# Designing a nanobody against the toxin CcdB

The site on CcdB posed a problem of mixed chemistry. Exposed backbone groups needed hydrogen-bond partners, acidic and basic side chains lay close by, and a tyrosine and a proline offered nonpolar surface among them. A nanobody had to accommodate all of these at once.

Target sequence: MTEQFDVYRNPIRETNKMWPYYIIVQNDCYNDLSRRVIMPMMNNKLVPLWQQAIAPKVNIDFETYQLFAPLLTNIDVRKIAPADYICNLRSARNDVIHAIDSLITNT

Starting nanobody: DVQLQASGGGSVQAGGSLRLSCVASQNIFSLGGNGWYRQVPGSQRERVALILRGRTYYAGSVEGRFTISRDNAKNSIYLQMNNLKPEDSAVYYCRAAVDDGYWGQGTQVTVSS

Predicted structure:
Amino acid sequence: MTEQFDVYRNPIRETNKMWPYYIIVQNDCYNDLSRRVIMPMMNNKLVPLWQQAIAPKVNIDFETYQLFAPLLTNIDVRKIAPADYICNLRSARNDVIHAIDSLITNT
Amino acid sequence: DVQLQASGGGSVQAGGSLRLSCVASQNIFSLGGNGWYRQVPGSQRERVALILRGRTYYAGSVEGRFTISRDNAKNSIYLQMNNLKPEDSAVYYCRAAVDDGYWGQGTQVTVSS
Repeated sequence: MTEQFDVYRNPIRETNKMWPYYIIVQNDCYNDLSRRVIMPMMNNKLVPLWQQAIAPKVNIDFETYQLFAPLLTNIDVRKIAPADYICNLRSARNDVIHAIDSLITNT
Repeated sequence: DVQLQASGGGSVQAGGSLRLSCVASQNIFSLGGNGWYRQVPGSQRERVALILRGRTYYAGSVEGRFTISRDNAKNSIYLQMNNLKPEDSAVYYCRAAVDDGYWGQGTQVTVSS
């Protein structure tokens, strides 16, 4: 079972160099659905130059990553393996919400 | 601030057992997954055990020999290590995987043949 703000390793070789991790942004009250809405966690810095609100910086184990709201997507819950579990990043709640709000409503 | 204190390391002959303990200064082990990691000099840390929402997971190299457990009343996690091998020699670190992550200072395990 997943929880909101769980961070997992991206197992997909085509994309995991660009975003090695992702965070679950879907509220737990929807955990009966078969999919989870996720936000990629990027390790390049091109986005911070002009779009920081949609790409806030977060830290995991003293390494800096950027959440990237424009690549918001979803994943089948059966593809989320406990072996890939990294942490629960609940401290990122306000940053996640603000990134989505900035992207969707410019607020 | 949250601090993790790992203990229980030492020297043992191959086939022996050790039990590692990790105590947190606050109740943080209930907030996320918890793990034990090990590192030899010059290598990256390797996760050997994870306890996550009542389930346990192990690296293949230790499965069947190591057991992770949690005692929320004592703010502690443990690693029972049985049938130890020389390749298990490492510094062992506990981790609380909530937010940025909290790490213990490490405890040395040395297994002689």

Numbering runs sequentially along each chain rather than by an antibody scheme. All structures and changes in binding described here were predicted, and none was measured.

In the starting model, the nanobody's CDR1 and CDR2 flanked target Y85, and CDR3 ran along target C87, N88 and S91. Each mutant was built from, and compared with, the best design at that point, called the parent sequence. All replacements were in the nanobody.

## G32A and G33K

The mutant combining G32A and G33K in CDR1 ranked far worse. G32 had grazed target Y85, and the backbone of G33 had hydrogen-bonded to it. No reliable complex emerged. The loop may have lacked room for side chains, but the two effects could not be separated.

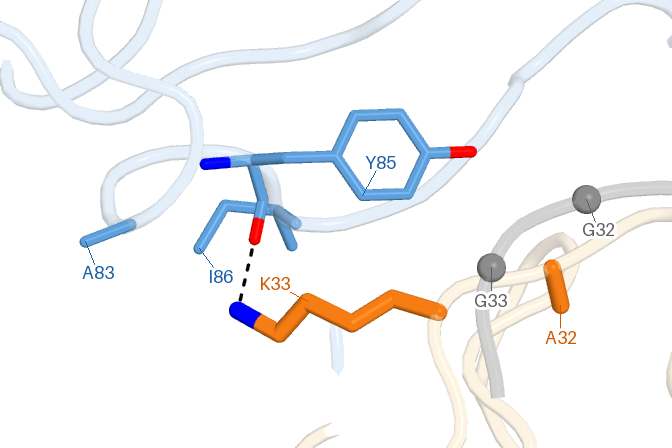
G32A and G33K near target A83, Y85 and I86, with old side chains gray, new ones orange and target residues blue. Only one of the repeated predictions is pictured each time, with dashes for its possible hydrogen bonds; some don't hold up in repeat predictions, and the text doesn't count them.

## L31Q and A97Y

Pairing L31Q in CDR1 with A97Y in CDR3 was strongly disfavored by the calculation. The L31 backbone had bonded to target R90, while A97 had rested on C87 and made backbone hydrogen bonds with Y85 and N88. The mutant could not be placed with confidence, and either replacement might have been responsible.

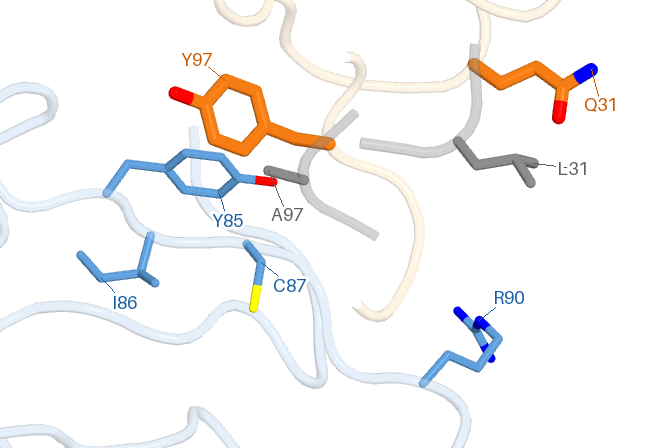
L31Q and A97Y with target Y85, I86, C87 and R90.

## L52G

With L52G in CDR2, the mutant was predicted to bind far worse. The leucine had lain against target Y85, and without it the binding mode became uncertain. Glycine presumably removed nonpolar cover from the ring and may also have loosened the loop.

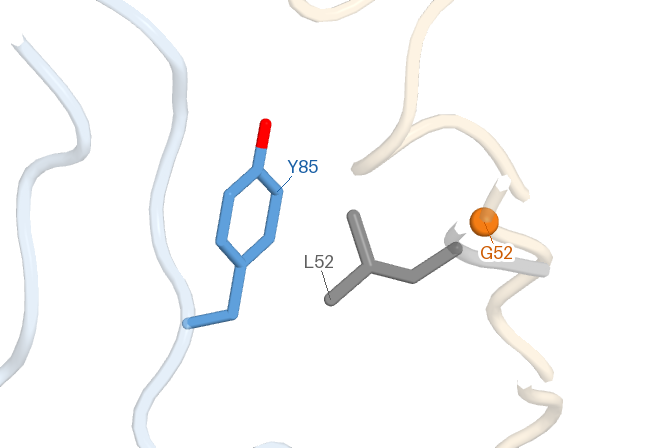
L52G near target Y85, with the mutant overlaid on the parent's pose.

## R53Y and D100N

R53Y in CDR2 and D100N in CDR3 together ranked far better, and this mutant became the parent sequence. R53 had formed salt bridges with target E3 and D6 and bonded to the M1 backbone. Tyrosine instead lay across M1, T2, E3 and D6, hydrogen-bonding to D6.

N100 kept the aspartate's contact with target N59 but not its bonds to the D61 backbone. Elsewhere, nanobody D99 gained a bond to the target R90 backbone, A97 lost its bond to Y85, and W103 no longer rested on D61. Broader contact at the target's N-terminus or removal of a negative charge near D61 could explain the gain, but neither replacement was tested alone.

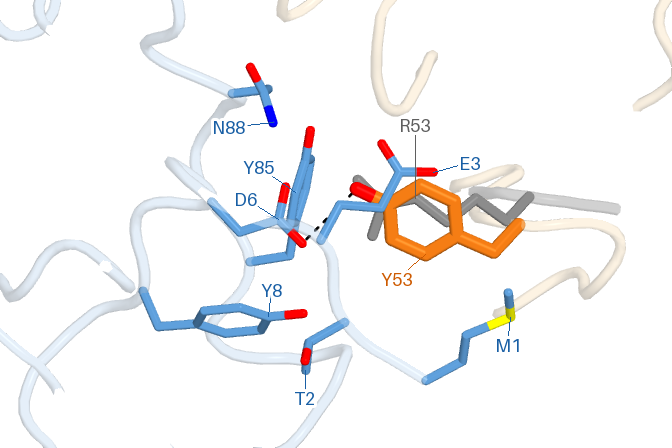
R53Y among target M1, T2, E3, D6, Y8, Y85 and N88.

## R95W

The modelled interface deteriorated sharply with R95W in CDR3. Arginine had made a salt bridge with target D61 and a hydrogen bond to the I86 backbone, whereas tryptophan simply leaned on Y85 and I86. Nanobody N100 gained bonds to target N59 and N88, but D99 lost those to R90 and S91. The bulky, neutral ring apparently cost the charge pair and disturbed the loop.

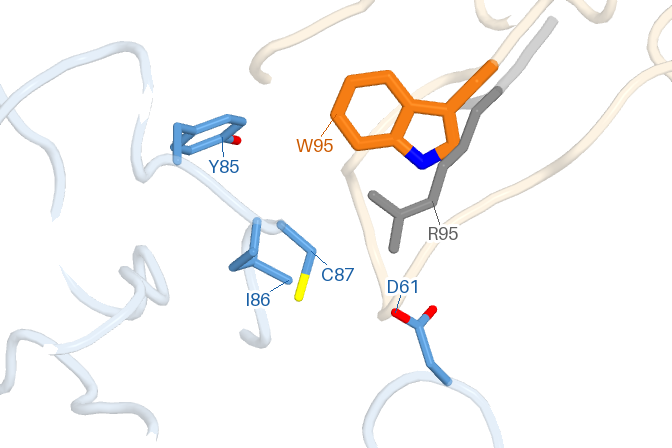
R95W beside target D61, Y85, I86 and C87.

## Y53H

Y53H in CDR2 outperformed the parent sequence in silico and was carried forward. Histidine kept the hydrogen bond to target D6 and the contacts with M1, T2 and E3, though it no longer lay against D6. Neighboring L52 now reached target P82. The smaller polar ring may have let CDR2 settle more closely.

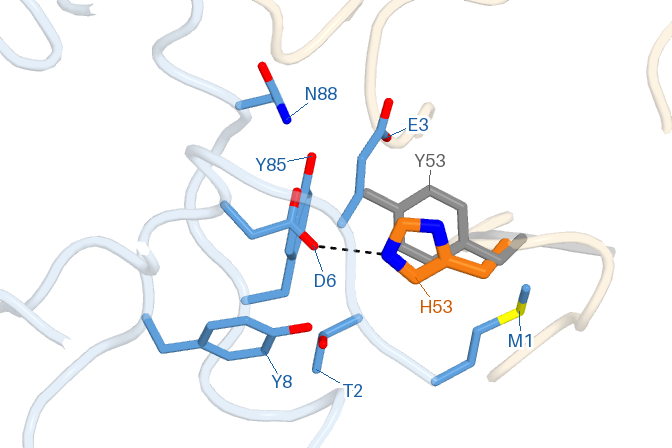
Y53H with target M1, T2, E3, D6, Y8, Y85 and N88.

## D99Q

The calculation heavily disfavored D99Q in CDR3. Glutamine preserved backbone pairing with target N88 and contact with S91, but lost the hydrogen bonds to the S91 side chain and the backbone of R90 and S91. Nanobody V98 also left target R90. A short carboxylate probably suited these helical backbone NH groups better than a longer, neutral amide.

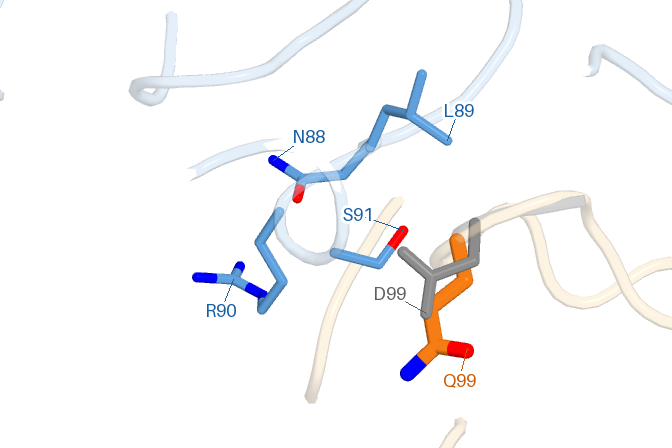
D99Q next to target N88, L89, R90 and S91.

## A97V

A97V in CDR3 ranked far below the parent sequence. Alanine had sat on target C87 while pairing its backbone with N88, and valine yielded no dependable model. Branching so near the backbone may have crowded that pairing.

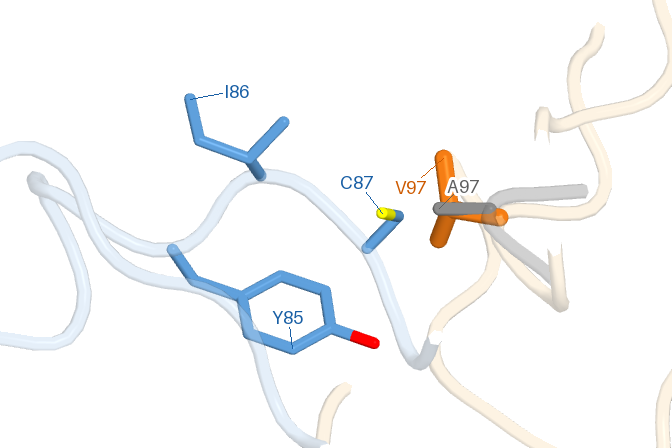
A97V near target Y85, I86 and C87.

## L31Y

Much weaker binding was predicted for L31Y in CDR1. Leucine had by now both touched target R90 and bonded to it through the backbone. Tyrosine kept only the touch, suggesting that the ring shifted the loop out of hydrogen-bonding position.

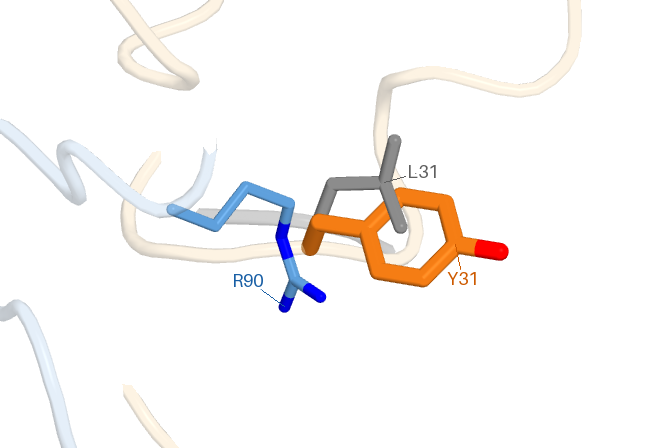
L31Y beside target R90.

## G32F

G32F in CDR1 underperformed by a wide margin in silico. Glycine had only brushed target Y85 and N88, while phenylalanine pressed against E3, N88 and R90. Nanobody H53 gained a bond to target E3, but L52 lost P82. The added contact may have been a poor trade because it wedged a nonpolar ring among polar groups.

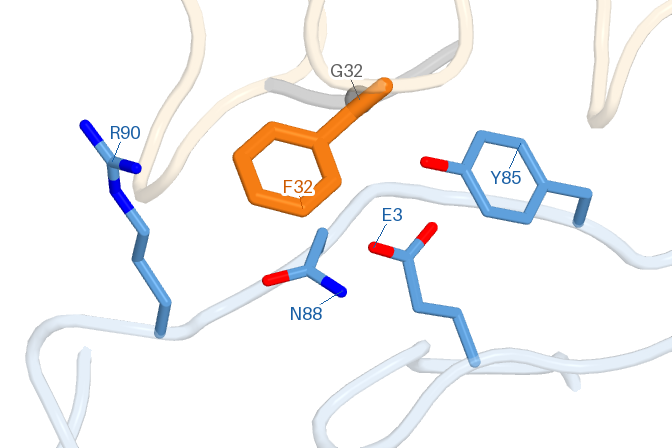
G32F among target E3, Y85, N88 and R90.

## G32D

The G32D mutant also ranked far worse. Where glycine had skimmed target Y85 and N88, aspartate left the complex without a trustworthy arrangement. Since polar and nonpolar side chains both fared badly, the position probably needed glycine's small size or backbone freedom.

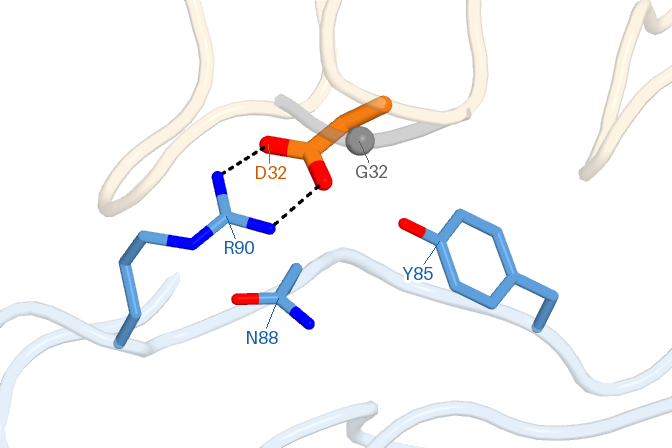
G32D near target Y85, N88 and R90.

## G33Y and V98H

Combining G33Y in CDR1 with V98H in CDR3 gave far poorer predicted binding. The G33 backbone had bonded to target Y85, and V98 had rested on R90. The mutant's placement was unresolved. Crowding at position 33 was plausible, but the histidine could also have contributed.

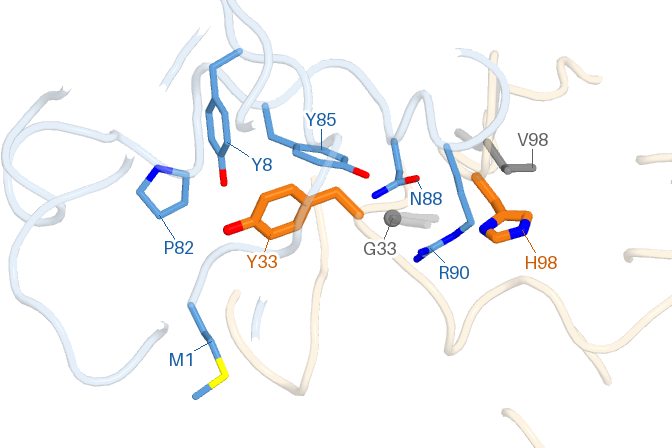
G33Y and V98H with target M1, Y8, P82, Y85, N88 and R90.

## Y57A

Y57A in CDR2 was disfavored by the calculation. Tyrosine had covered target P82, which alanine scarcely reached, although nanobody L50 picked up contact there. Aromatic rings stack well on proline, so this loss likely mattered. The salt bridge from nanobody R95 to target D61 also disappeared, for no evident local reason.

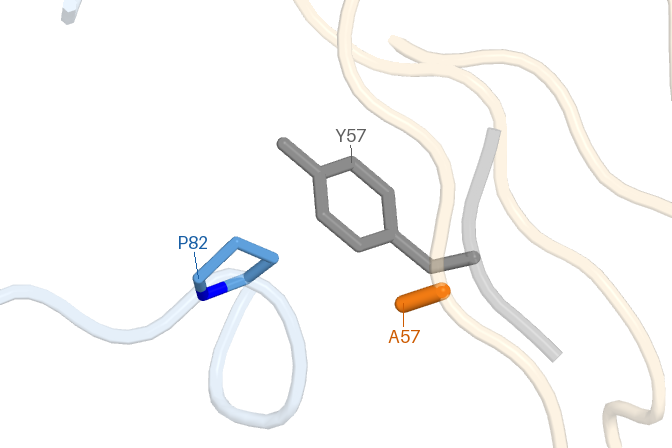
Y57A beside target P82.

## G32K and D99R

With G32K in CDR1 and D99R in CDR3, the mutant ranked far worse. It gave up the glycine beside target Y85 and N88 and the carboxylate bonded to R90 and S91, and no credible complex was found. Both positions had been sensitive individually, and added positive charge near target R90 may have compounded the problem.

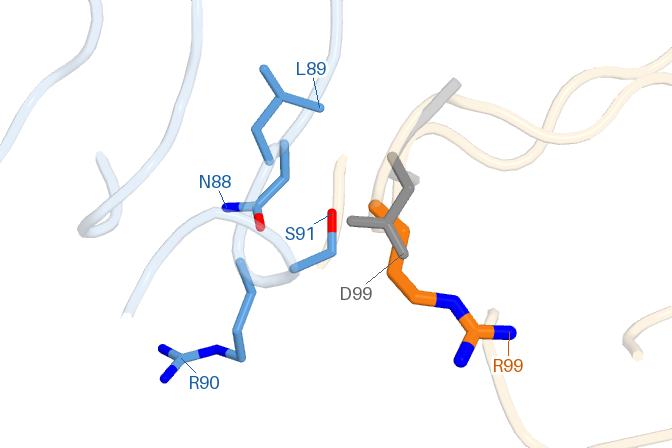
D99R near target N88, L89, R90 and S91.

## A97M

The modelled interface improved with A97M in CDR3, and the mutant became the parent sequence. Methionine retained the contact with target C87 and the backbone pairing with N88, and extended to Y85. Nanobody R95 lost its bond to the target I86 backbone but kept its salt bridge. Unlike valine or the rigid tyrosine, a flexible, unbranched chain could presumably reach nonpolar surface without crowding the backbone.

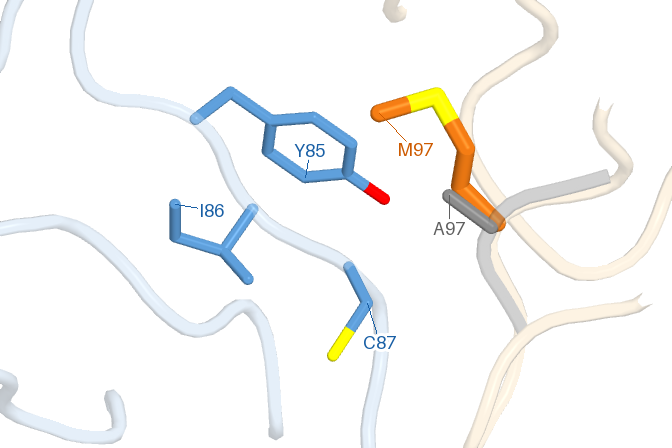
A97M with target Y85, I86 and C87.

## L31W

L31W in CDR1 was predicted to bind worse. Like tyrosine, tryptophan stayed against target R90 but lost the backbone hydrogen bond to it. Contact between ring and arginine apparently did not repay that loss.

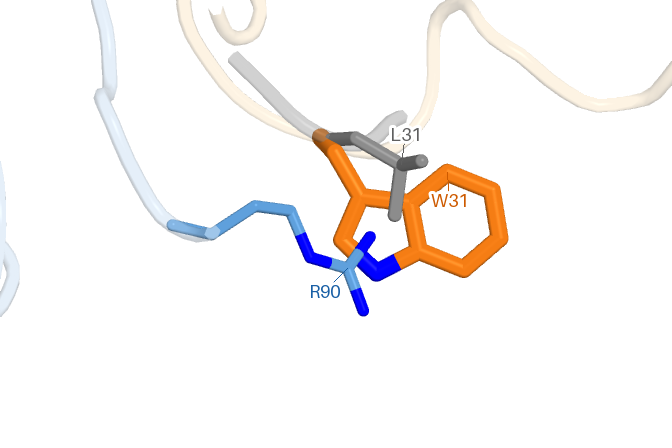
L31W beside target R90.

## L52V

L52V in CDR2 ranked about level with the parent sequence and was not adopted. Valine let go of target P82 but stayed on Y85. Together with the glycine result, this suggested that covering Y85 was the position's main job.

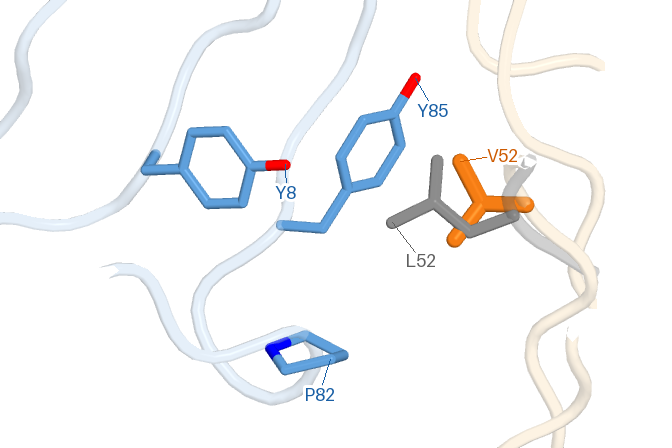
L52V near target Y8, P82 and Y85.

## What the predictions favored

The best design carried R53H, A97M and D100N. It ranked far better than the start, and its interface was modelled with confidence.

Final nanobody: DVQLQASGGGSVQAGGSLRLSCVASQNIFSLGGNGWYRQVPGSQRERVALILHGRTYYAGSVEGRFTISRDNAKNSIYLQMNNLKPEDSAVYYCRAMVDNGYWGQGTQVTVSS

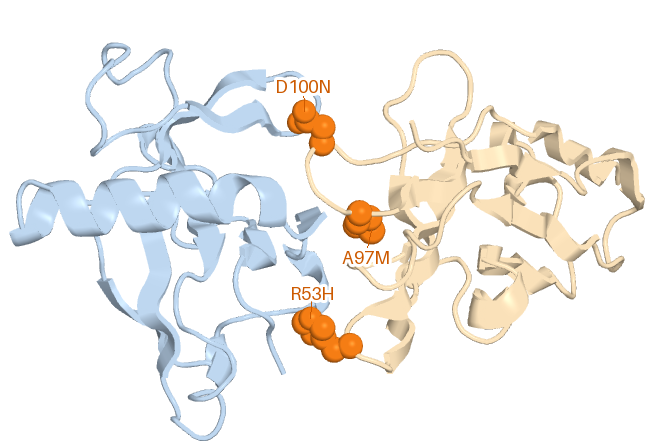
The final complex, with the target pale blue, the nanobody pale orange and side chains that differ from the start as orange spheres.

The predictions favored nonpolar cover for target Y85, from leucine or valine at nanobody position 52 and methionine at 97, with Y57 over target P82. Nanobody L50 and the framework residue R47 also contacted this region but were never varied. At the target's acidic N-terminus, histidine was preferred at position 53, donating a hydrogen bond to D6.

In CDR3, the calculation favored R95 opposite target D61, D99 against R90 and S91, and intact backbone pairing with N88. N100 was retained, though its own contribution remained unknown. CDR1 did best with L31 and glycines at 32 and 33, the latter tested only in double mutants. The changes to avoid were aromatic rings at 31, side chains at 32, valine at 97, stripping the side chains at 52 or 57, and removing the charges at 95 or 99.